The starting design was a small protein of 83 residues, modelled against a virulence factor domain-containing protein from bacteria. What is described here, structures and changes in binding alike, was computed; nothing was measured, and whether any of these designs truly binds is unknown.

Target sequence: MAQFTILYWQDIPSLVEARAGRKRAKIQLSDRFQELIDSVAMRKGLFGTDSYLEEWRKGSPEQCDGSPEEVARAVADDLEARYESIEAEAMAAAIAARKATNKSD

Starting binder sequence: NLAFYERFLAKAEKQYRKFLKKPRSPEDIEKFYKAIKDFKKVLNNGKNPREIERAFKKFRYLIFKIMRKEAIERLDREDEEEQ

Backbone model:
């Protein structure tokens, strides 16, 4: 039994951490997730701002059967498998946010 | 385009000045400073748009990575306080 959390920038995952007692495991997702975060941040005009830093957050802890290493790997594999849908949602949200900003003169 | 790169550089320099207002490792200070210095040199001396774009992407990557490290350190500190 382990508890895991996912590190996000806005809704884009970056890292999985799992723990059980004193044992911990971390898995950094592949570079394409960070590249997506950077791209969205640029599109939203958040580069070089305190707002960019403030968007980093941890998701709610969840319980999962297995060791921390097994849980972190399973969660990371699931996120990697869903990259294309995560990318699509993030880009659609960034485009919508940009249009809303342009409408307010 | 040149105006975009110059605006990006100005934002990075502003962020660097904010970065220095808190205690930082000498290695992180040097990484941030060098990233700015290297891109500024390419922007001033570069004649080839593709060379400037490649240098810009490297510069952007380094800056975002430094800022991400700061955010992760904050979140990890908050976790330790909750335990």
């Amino acid at each position: 039994m382990a508890q895991f959390t996912i590190l996000y920038w806005q809704d884009i995952p970056s890292l999985v951490e799992a723990r059980a007692g004193r044992k911990r495991a971390k898995i950094q997702l592949s570079d394409r997730f960070q590249e997506l975060i950077d791209s969205v941040a640029m599109r939203k005009g958040l580069f070089g701002t305190d707002s960019y830093l403030e968007e980093w957050r941890k998701g709610s802890p969840e319980q999962c059967d297995g060791s921390p290493e097994e849980v972190a790997r399973a969660v990371a594999d699931d996120l990697e498998a869903r990259y294309e849908s995560i990318e699509a949602e993030a880009m659609a949200a960034a485009i919508a946010a940009r249009k809303a900003t342009n409408k307010s003169d | 385009n040149l105006a975009f790169y110059e605006r990006f550089l100005a934002k990075a320099e502003k962020q660097y000045r904010k970065f220095l207002k808190k205690p930082r490792s000498p290695e992180d200070i040097e990484k941030f400073y060098k990233a700015i210095k290297d891109f500024k040199k390419v922007l001033n001396n570069g004649k080839n748009p593709r060379e400037i774009e490649r240098a810009f992407k490297k510069f952007r990557y380094l800056i975002f990575k430094i800022m991400r490290k700061e955010a992760i350190e904050r979140l990890d500190r908050e976790d330790e306080e909750e335990q």

The binder's first and third helices lay against the target. On helix 3, F64 sat among the target's D38, A41, M42, F47 and Y52, and F8 on helix 1 also met M42 and F47. Further along helix 3, R68 hydrogen-bonded to the target's S14, Q28 and Q34, while D76 and D79 formed salt bridges with its K58. Each step below made two substitutions in the binder and compared the result with the parent sequence, meaning the best design up to that point.

The first step changed P to A at position 49 and E to N at position 73, both on helix 3. Neither old residue had a steady contact with the target. The pair scored level with the parent sequence, which stayed in place. The new residues touched nothing steadily either, which probably explains the small effect, although R74 lost a hydrogen bond to the backbone of the target's W56.

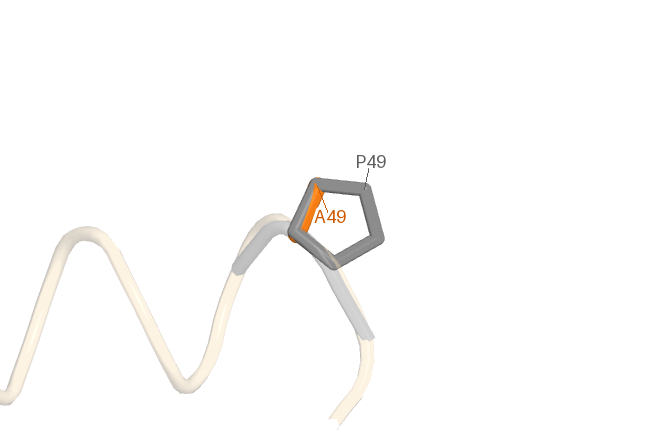
P to A at position 49, with the old side chain gray and the new one orange, the old binder laid onto the new pose; no target residue is close enough to be drawn. Each close-up shows one of several predicted models, with close polar atoms joined by dashes; some don't hold up in repeat predictions, and the text doesn't count them.

Next came F to Y at position 64 and A to V at position 71, where the small alanine rested on the target's W56. This version is predicted to weaken binding, so the parent sequence was kept. The model could not place the binder reliably, so its new contacts cannot be read. One possible reason is that tyrosine brought a polar hydroxyl into a largely greasy pocket.

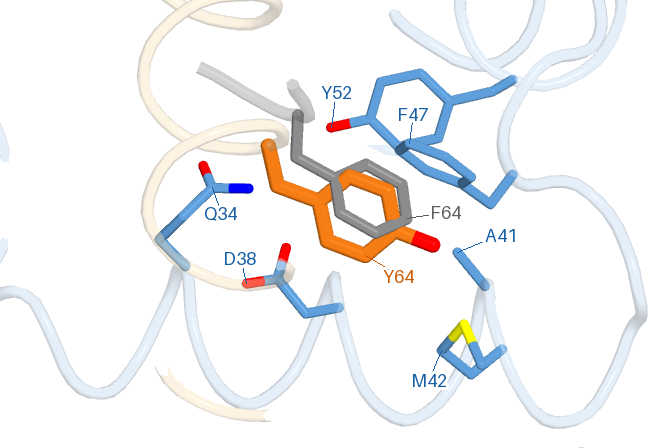
F to Y at position 64, near the target's Q34, D38, A41, M42, F47 and Y52.

The following step paired K to D at position 11 with R to K at position 68. K11, on helix 1, had packed against the target's F47; R68 held its three hydrogen bonds and lay on W56. The result scored level with the parent sequence, which was not replaced. D11 still touched F47. K68 kept its bonds to S14 and Q34 and its contact with W56, losing only Q28, perhaps because lysine is also long and positively charged.

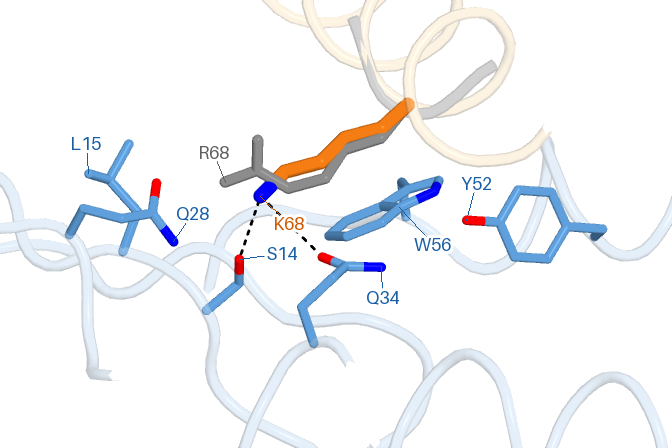
R to K at position 68, near the target's S14, L15, Q28, Q34, Y52 and W56.

Positions 64 and 68 then changed together, F to N and R to V. That replaced the large aromatic ring with a small polar group, and the hydrogen-bonding arginine with a greasy side chain. Predicted binding fell below that of the parent sequence, which stayed. No reliable placement emerged, but the loss fits the swapped chemistry: polar where the target is greasy, greasy where it offers polar partners.

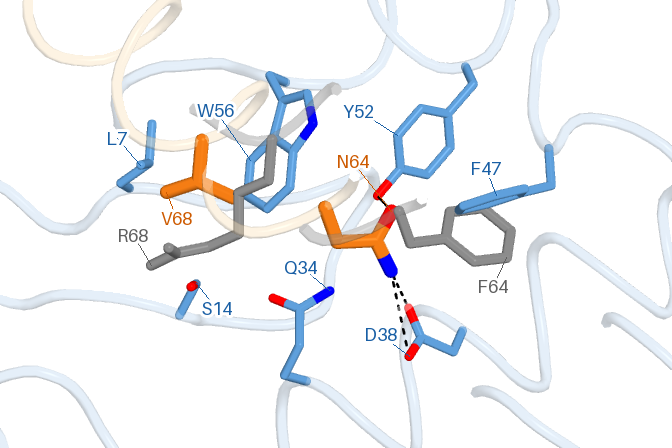
F to N at position 64 and R to V at position 68, near the target's L7, S14, Q34, D38, F47, Y52 and W56.

Another step tried A to M at position 12, where alanine touched the target's F47, along with F to D at position 64. The score was about equal to that of the parent sequence, so nothing was carried forward. D64 kept contact with F47 and hydrogen-bonded to Y52, while M12 reached G48. Elsewhere, R60 gained a salt bridge with the target's D38 and Q15 a hydrogen bond to D50. These gains may have offset the lost aromatic packing.

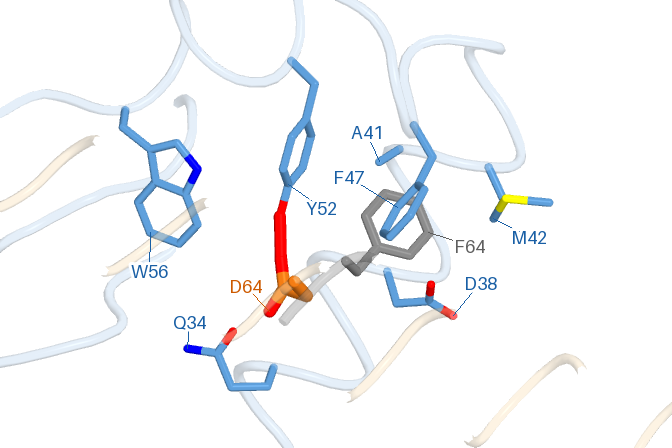
F to D at position 64, near the target's Q34, D38, A41, M42, F47, Y52 and W56.

R to Y at position 68 was then combined with R to Q at position 74. The old R74 side chain had hydrogen-bonded to the backbone of the target's L53 and W56. The double substitution is predicted to weaken binding, and the parent sequence remained. With no dependable pose, the contacts offer no explanation, though both changes removed a positive charge and shortened the reach of a polar group.

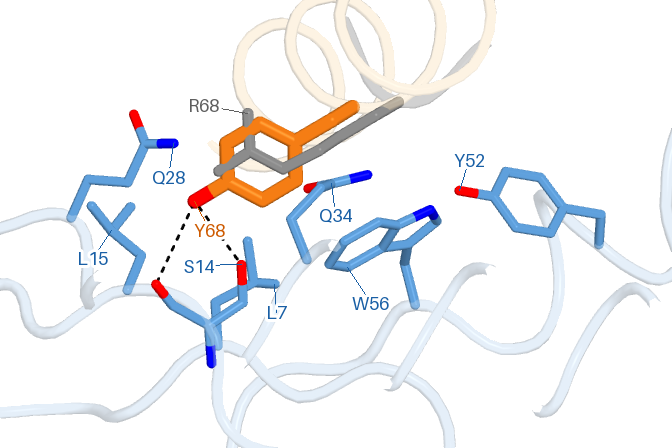
R to Y at position 68, near the target's L7, S14, L15, Q28, Q34, Y52 and W56.

Position 68 was changed again, this time R to Q, with D to S at position 76. D76 had paired with the target's K58 but also sat close to its like-charged E17. The new version neither gained nor lost noticeably, and the parent sequence stayed. Q68 kept hydrogen bonds to S14 and Q28, plausibly because glutamine is still polar. S76 touched nothing steadily, and F64 lost several contacts, while R60 gained a salt bridge with D38.

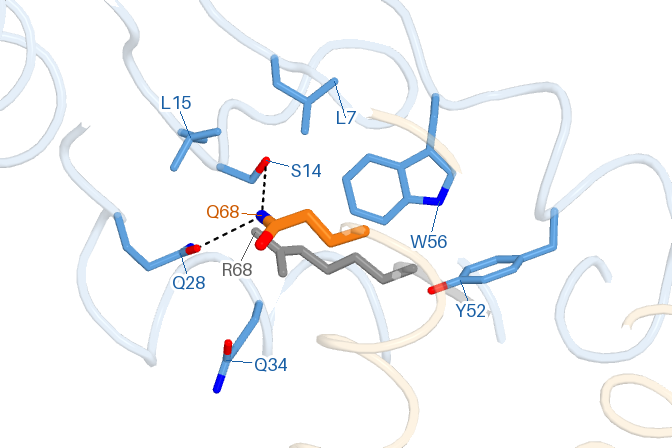
R to Q at position 68, near the target's L7, S14, L15, Q28, Q34, Y52 and W56.

In the next step, Q became M at position 15 and L became A at position 75. Q15 had rested on the target's G48, and L75 had covered W56, R57 and K58. Predicted binding was about unchanged, so the parent sequence was retained. M15 touched F47 as well as G48, whereas A75 reached only K58. The larger residue at one site may have made up for the smaller one at the other.

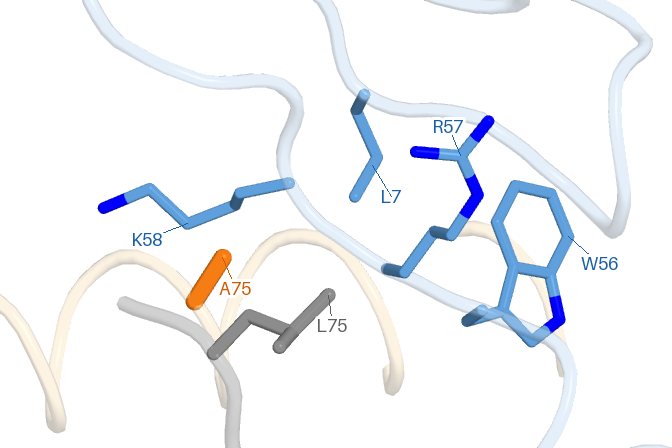
L to A at position 75, near the target's L7, W56, R57 and K58.

R to W at position 74 came with Q to E at position 83, in the loose tail, where glutamine had only a marginal contact with the target's R19. This pair scored below the parent sequence and was dropped. The model gave no trustworthy arrangement. Tryptophan is bulky and lacks arginine's charge, so it was probably a poor stand-in for a side chain that had bonded to the target's backbone.

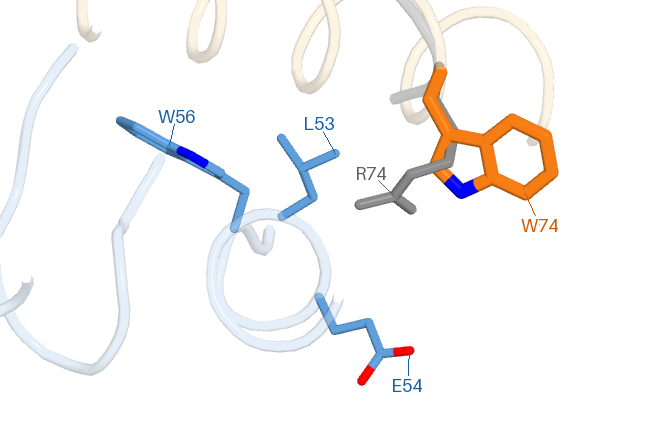
R to W at position 74, near the target's L53, E54 and W56.

F to Y at position 64 returned, now alongside Q to I at position 15. It, too, is predicted to weaken binding, leaving the parent sequence unchanged. Y64 moved away from M42 and F47 to lie against the target's Q34, I37 and W56, and I15 made no steady contact. The added hydroxyl may have suited the greasy pocket poorly, but the loss cannot be assigned to either substitution.

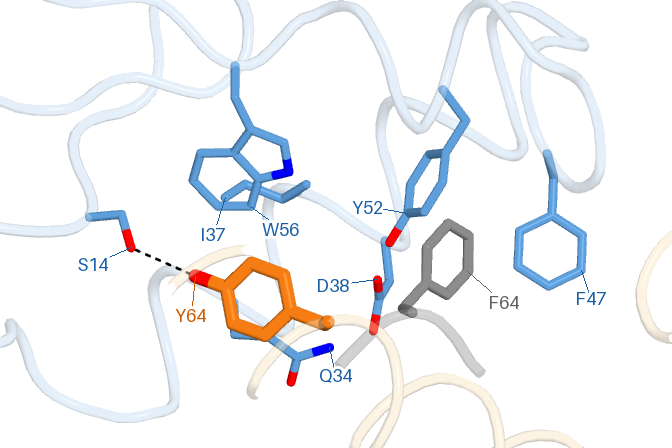
F to Y at position 64, near the target's S14, Q34, I37, D38, F47, Y52 and W56.

The next step put V in place of F at position 8 and S in place of D at position 76. F8 had packed on the target's M42 and F47; D76 still held its salt bridge with K58. The pair is predicted to strengthen binding greatly, and it became the new parent sequence. V8 kept only F47, and S76 had no steady contact. K11 gained a hydrogen bond to the backbone of G45, and F59 now touched F47, but these contacts do not clearly explain so large a gain.

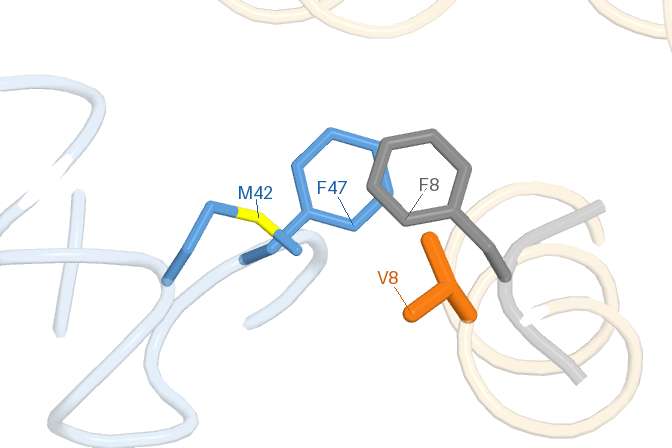
F to V at position 8, near the target's M42 and F47.

From this parent sequence, K went to Q at position 11 and F to W at position 64. The result scored far below it and was set aside. Q11 lost the bond to G45 and lay on G48. W64 left its greasy neighbors for Q34 and a hydrogen bond to Y52, perhaps because the larger double ring did not fit where phenylalanine had.

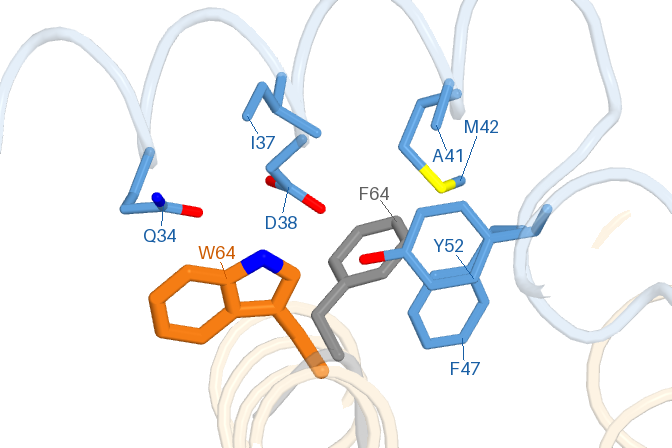
F to W at position 64, near the target's Q34, I37, D38, A41, M42, F47 and Y52.

K to N at position 11 was next, with R to D at position 24, in a loop with no steady target contact. This combination is predicted to strengthen binding, and both substitutions were carried forward. The N11 side chain hydrogen-bonded to the backbone of the target's F47 and packed on G48, where a short polar group may sit well. D24 still touched nothing, so its contribution is unclear.

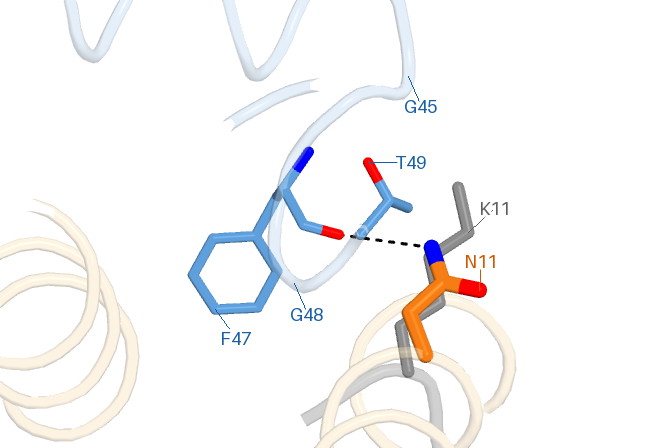
K to N at position 11, near the target's G45, F47, G48 and T49.

Two earlier sites were then revisited: V to L at position 8, and S back to D at position 76. V8 had touched only F47, and S76 nothing steadily. The new version scored above the parent sequence and replaced it. L8 reached both M42 and F47, and D76 re-formed its salt bridge with K58. Extra greasy surface and an opposite-charge pair are both plausible sources of the gain.

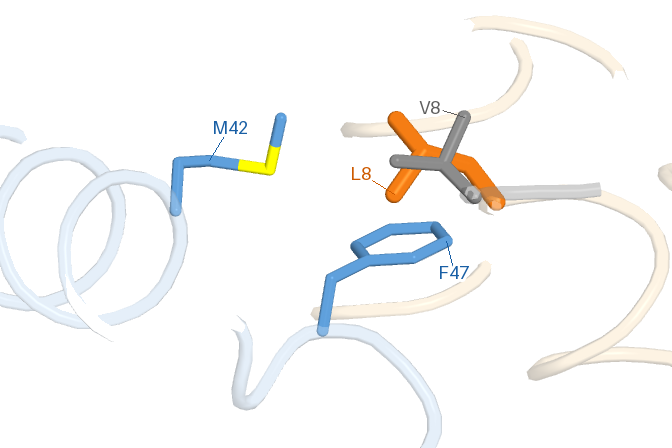
V to L at position 8, near the target's M42 and F47.

K to A at position 41, on the helix facing away from the target, was joined with R to S at position 60, where arginine lay along M42 and F47. Predicted binding held steady, and the parent sequence was kept. S60 still touched F47 but not M42, which F56 now met instead; that may have softened the loss of the longer side chain.

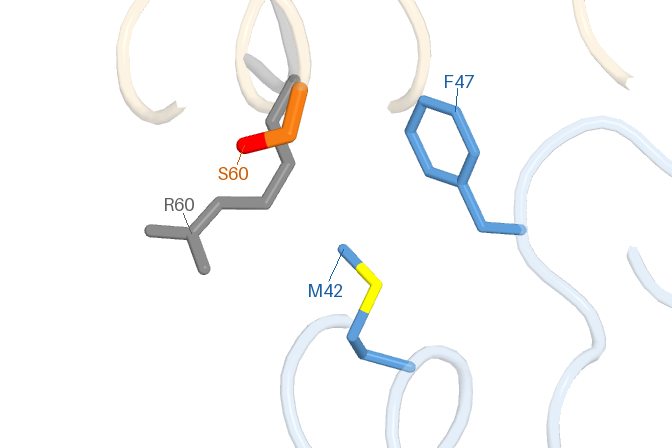
R to S at position 60, near the target's M42 and F47.

Next, L became I at position 8 and M became D at position 67. M67 had packed on the target's G48, Y52 and L53. The pair is predicted to weaken binding severely, so the parent sequence stood. The binder shifted on the target: I8 lost M42, and N11 and Q15 lost their hydrogen bonds. D67 still touched Y52 and L53, but a negative charge was probably unwelcome beside such greasy surface.

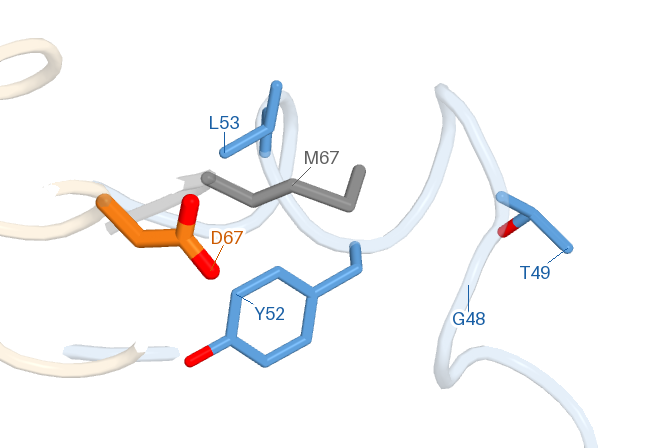
M to D at position 67, near the target's G48, T49, Y52 and L53.

F to Y was then made at both 59 and 64. F59 had rested on the target's F47, and F64 on its usual greasy neighbors. This version fell far below the parent sequence and was rejected. Y59 lost steady contact, and Y64 turned to Q34 and W56. Two added hydroxyls may have disfavored the greasy packing around F47, though the two effects cannot be separated.

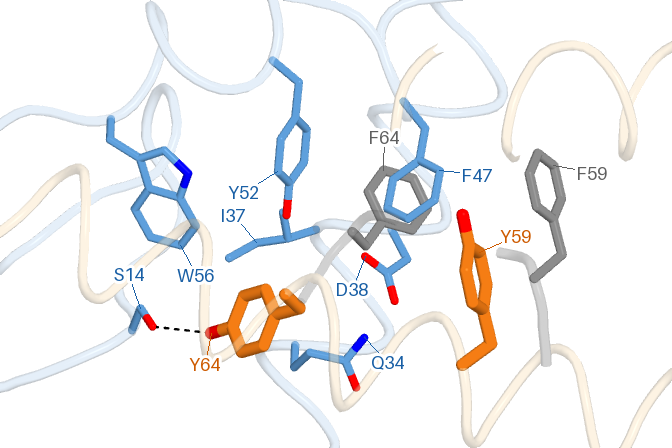
F to Y at positions 59 and 64, near the target's S14, Q34, I37, D38, F47, Y52 and W56.

Another step changed M to R at position 67 and L to E at position 75, where leucine covered W56, R57 and K58. It is predicted to weaken binding, and the parent sequence was again retained. R67 hydrogen-bonded to the backbone of T49 but kept only Y52 from its old packing; E75 moved to L7, and D76 switched its salt bridge from K58 to K26. Charged groups probably replaced greasy contact poorly here.

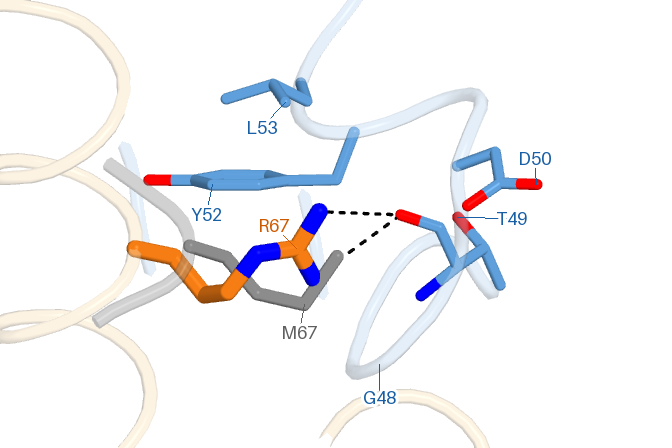
M to R at position 67, near the target's G48, T49, D50, Y52 and L53.

The best design overall was therefore the parent sequence carrying L8, N11 and D24, with D76 as at the start. It is predicted to bind far more strongly than the starting design.

Final binder sequence: NLAFYERLLANAEKQYRKFLKKPDSPEDIEKFYKAIKDFKKVLNNGKNPREIERAFKKFRYLIFKIMRKEAIERLDREDEEEQ

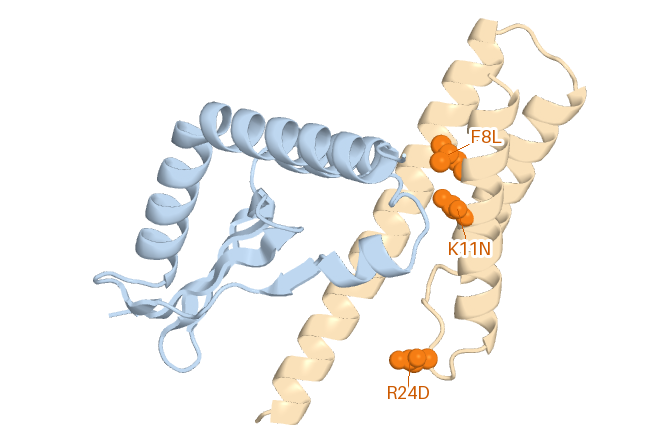
The whole final complex, with the target pale blue, the binder pale orange, and the side chains that differ from the start shown as orange spheres.

For this target, the predictions favor a greasy core around M42 and F47, flanked by polar and charged contacts. Phenylalanine looks the best choice at binder position 64: tyrosine, tryptophan and asparagine all came with losses, although aspartate alongside M12 held level. At position 8, leucine is favored, since it touches both M42 and F47; isoleucine appeared only in a failed pair. Position 67 seems to want an uncharged, greasy side chain such as methionine, as both charged replacements came with losses.

Around these, position 11 appears to suit a short asparagine that can bond to the backbone of F47. Position 68 favors a polar side chain that can reach S14, Q28 or Q34; lysine and glutamine held level, while valine and tyrosine came in weaker pairs. Arginine is the safer choice at 74, and an acid at 76 can pair with K58, although losing it was not always costly. Position 75 tolerated alanine in one pair, but glutamate came with a loss.

The main things to avoid are polar or oversized replacements at 64, charge at 67, and the loss of hydrogen-bonding ability at 68. Because every step changed two residues, these remain patterns to test one at a time, not settled rules.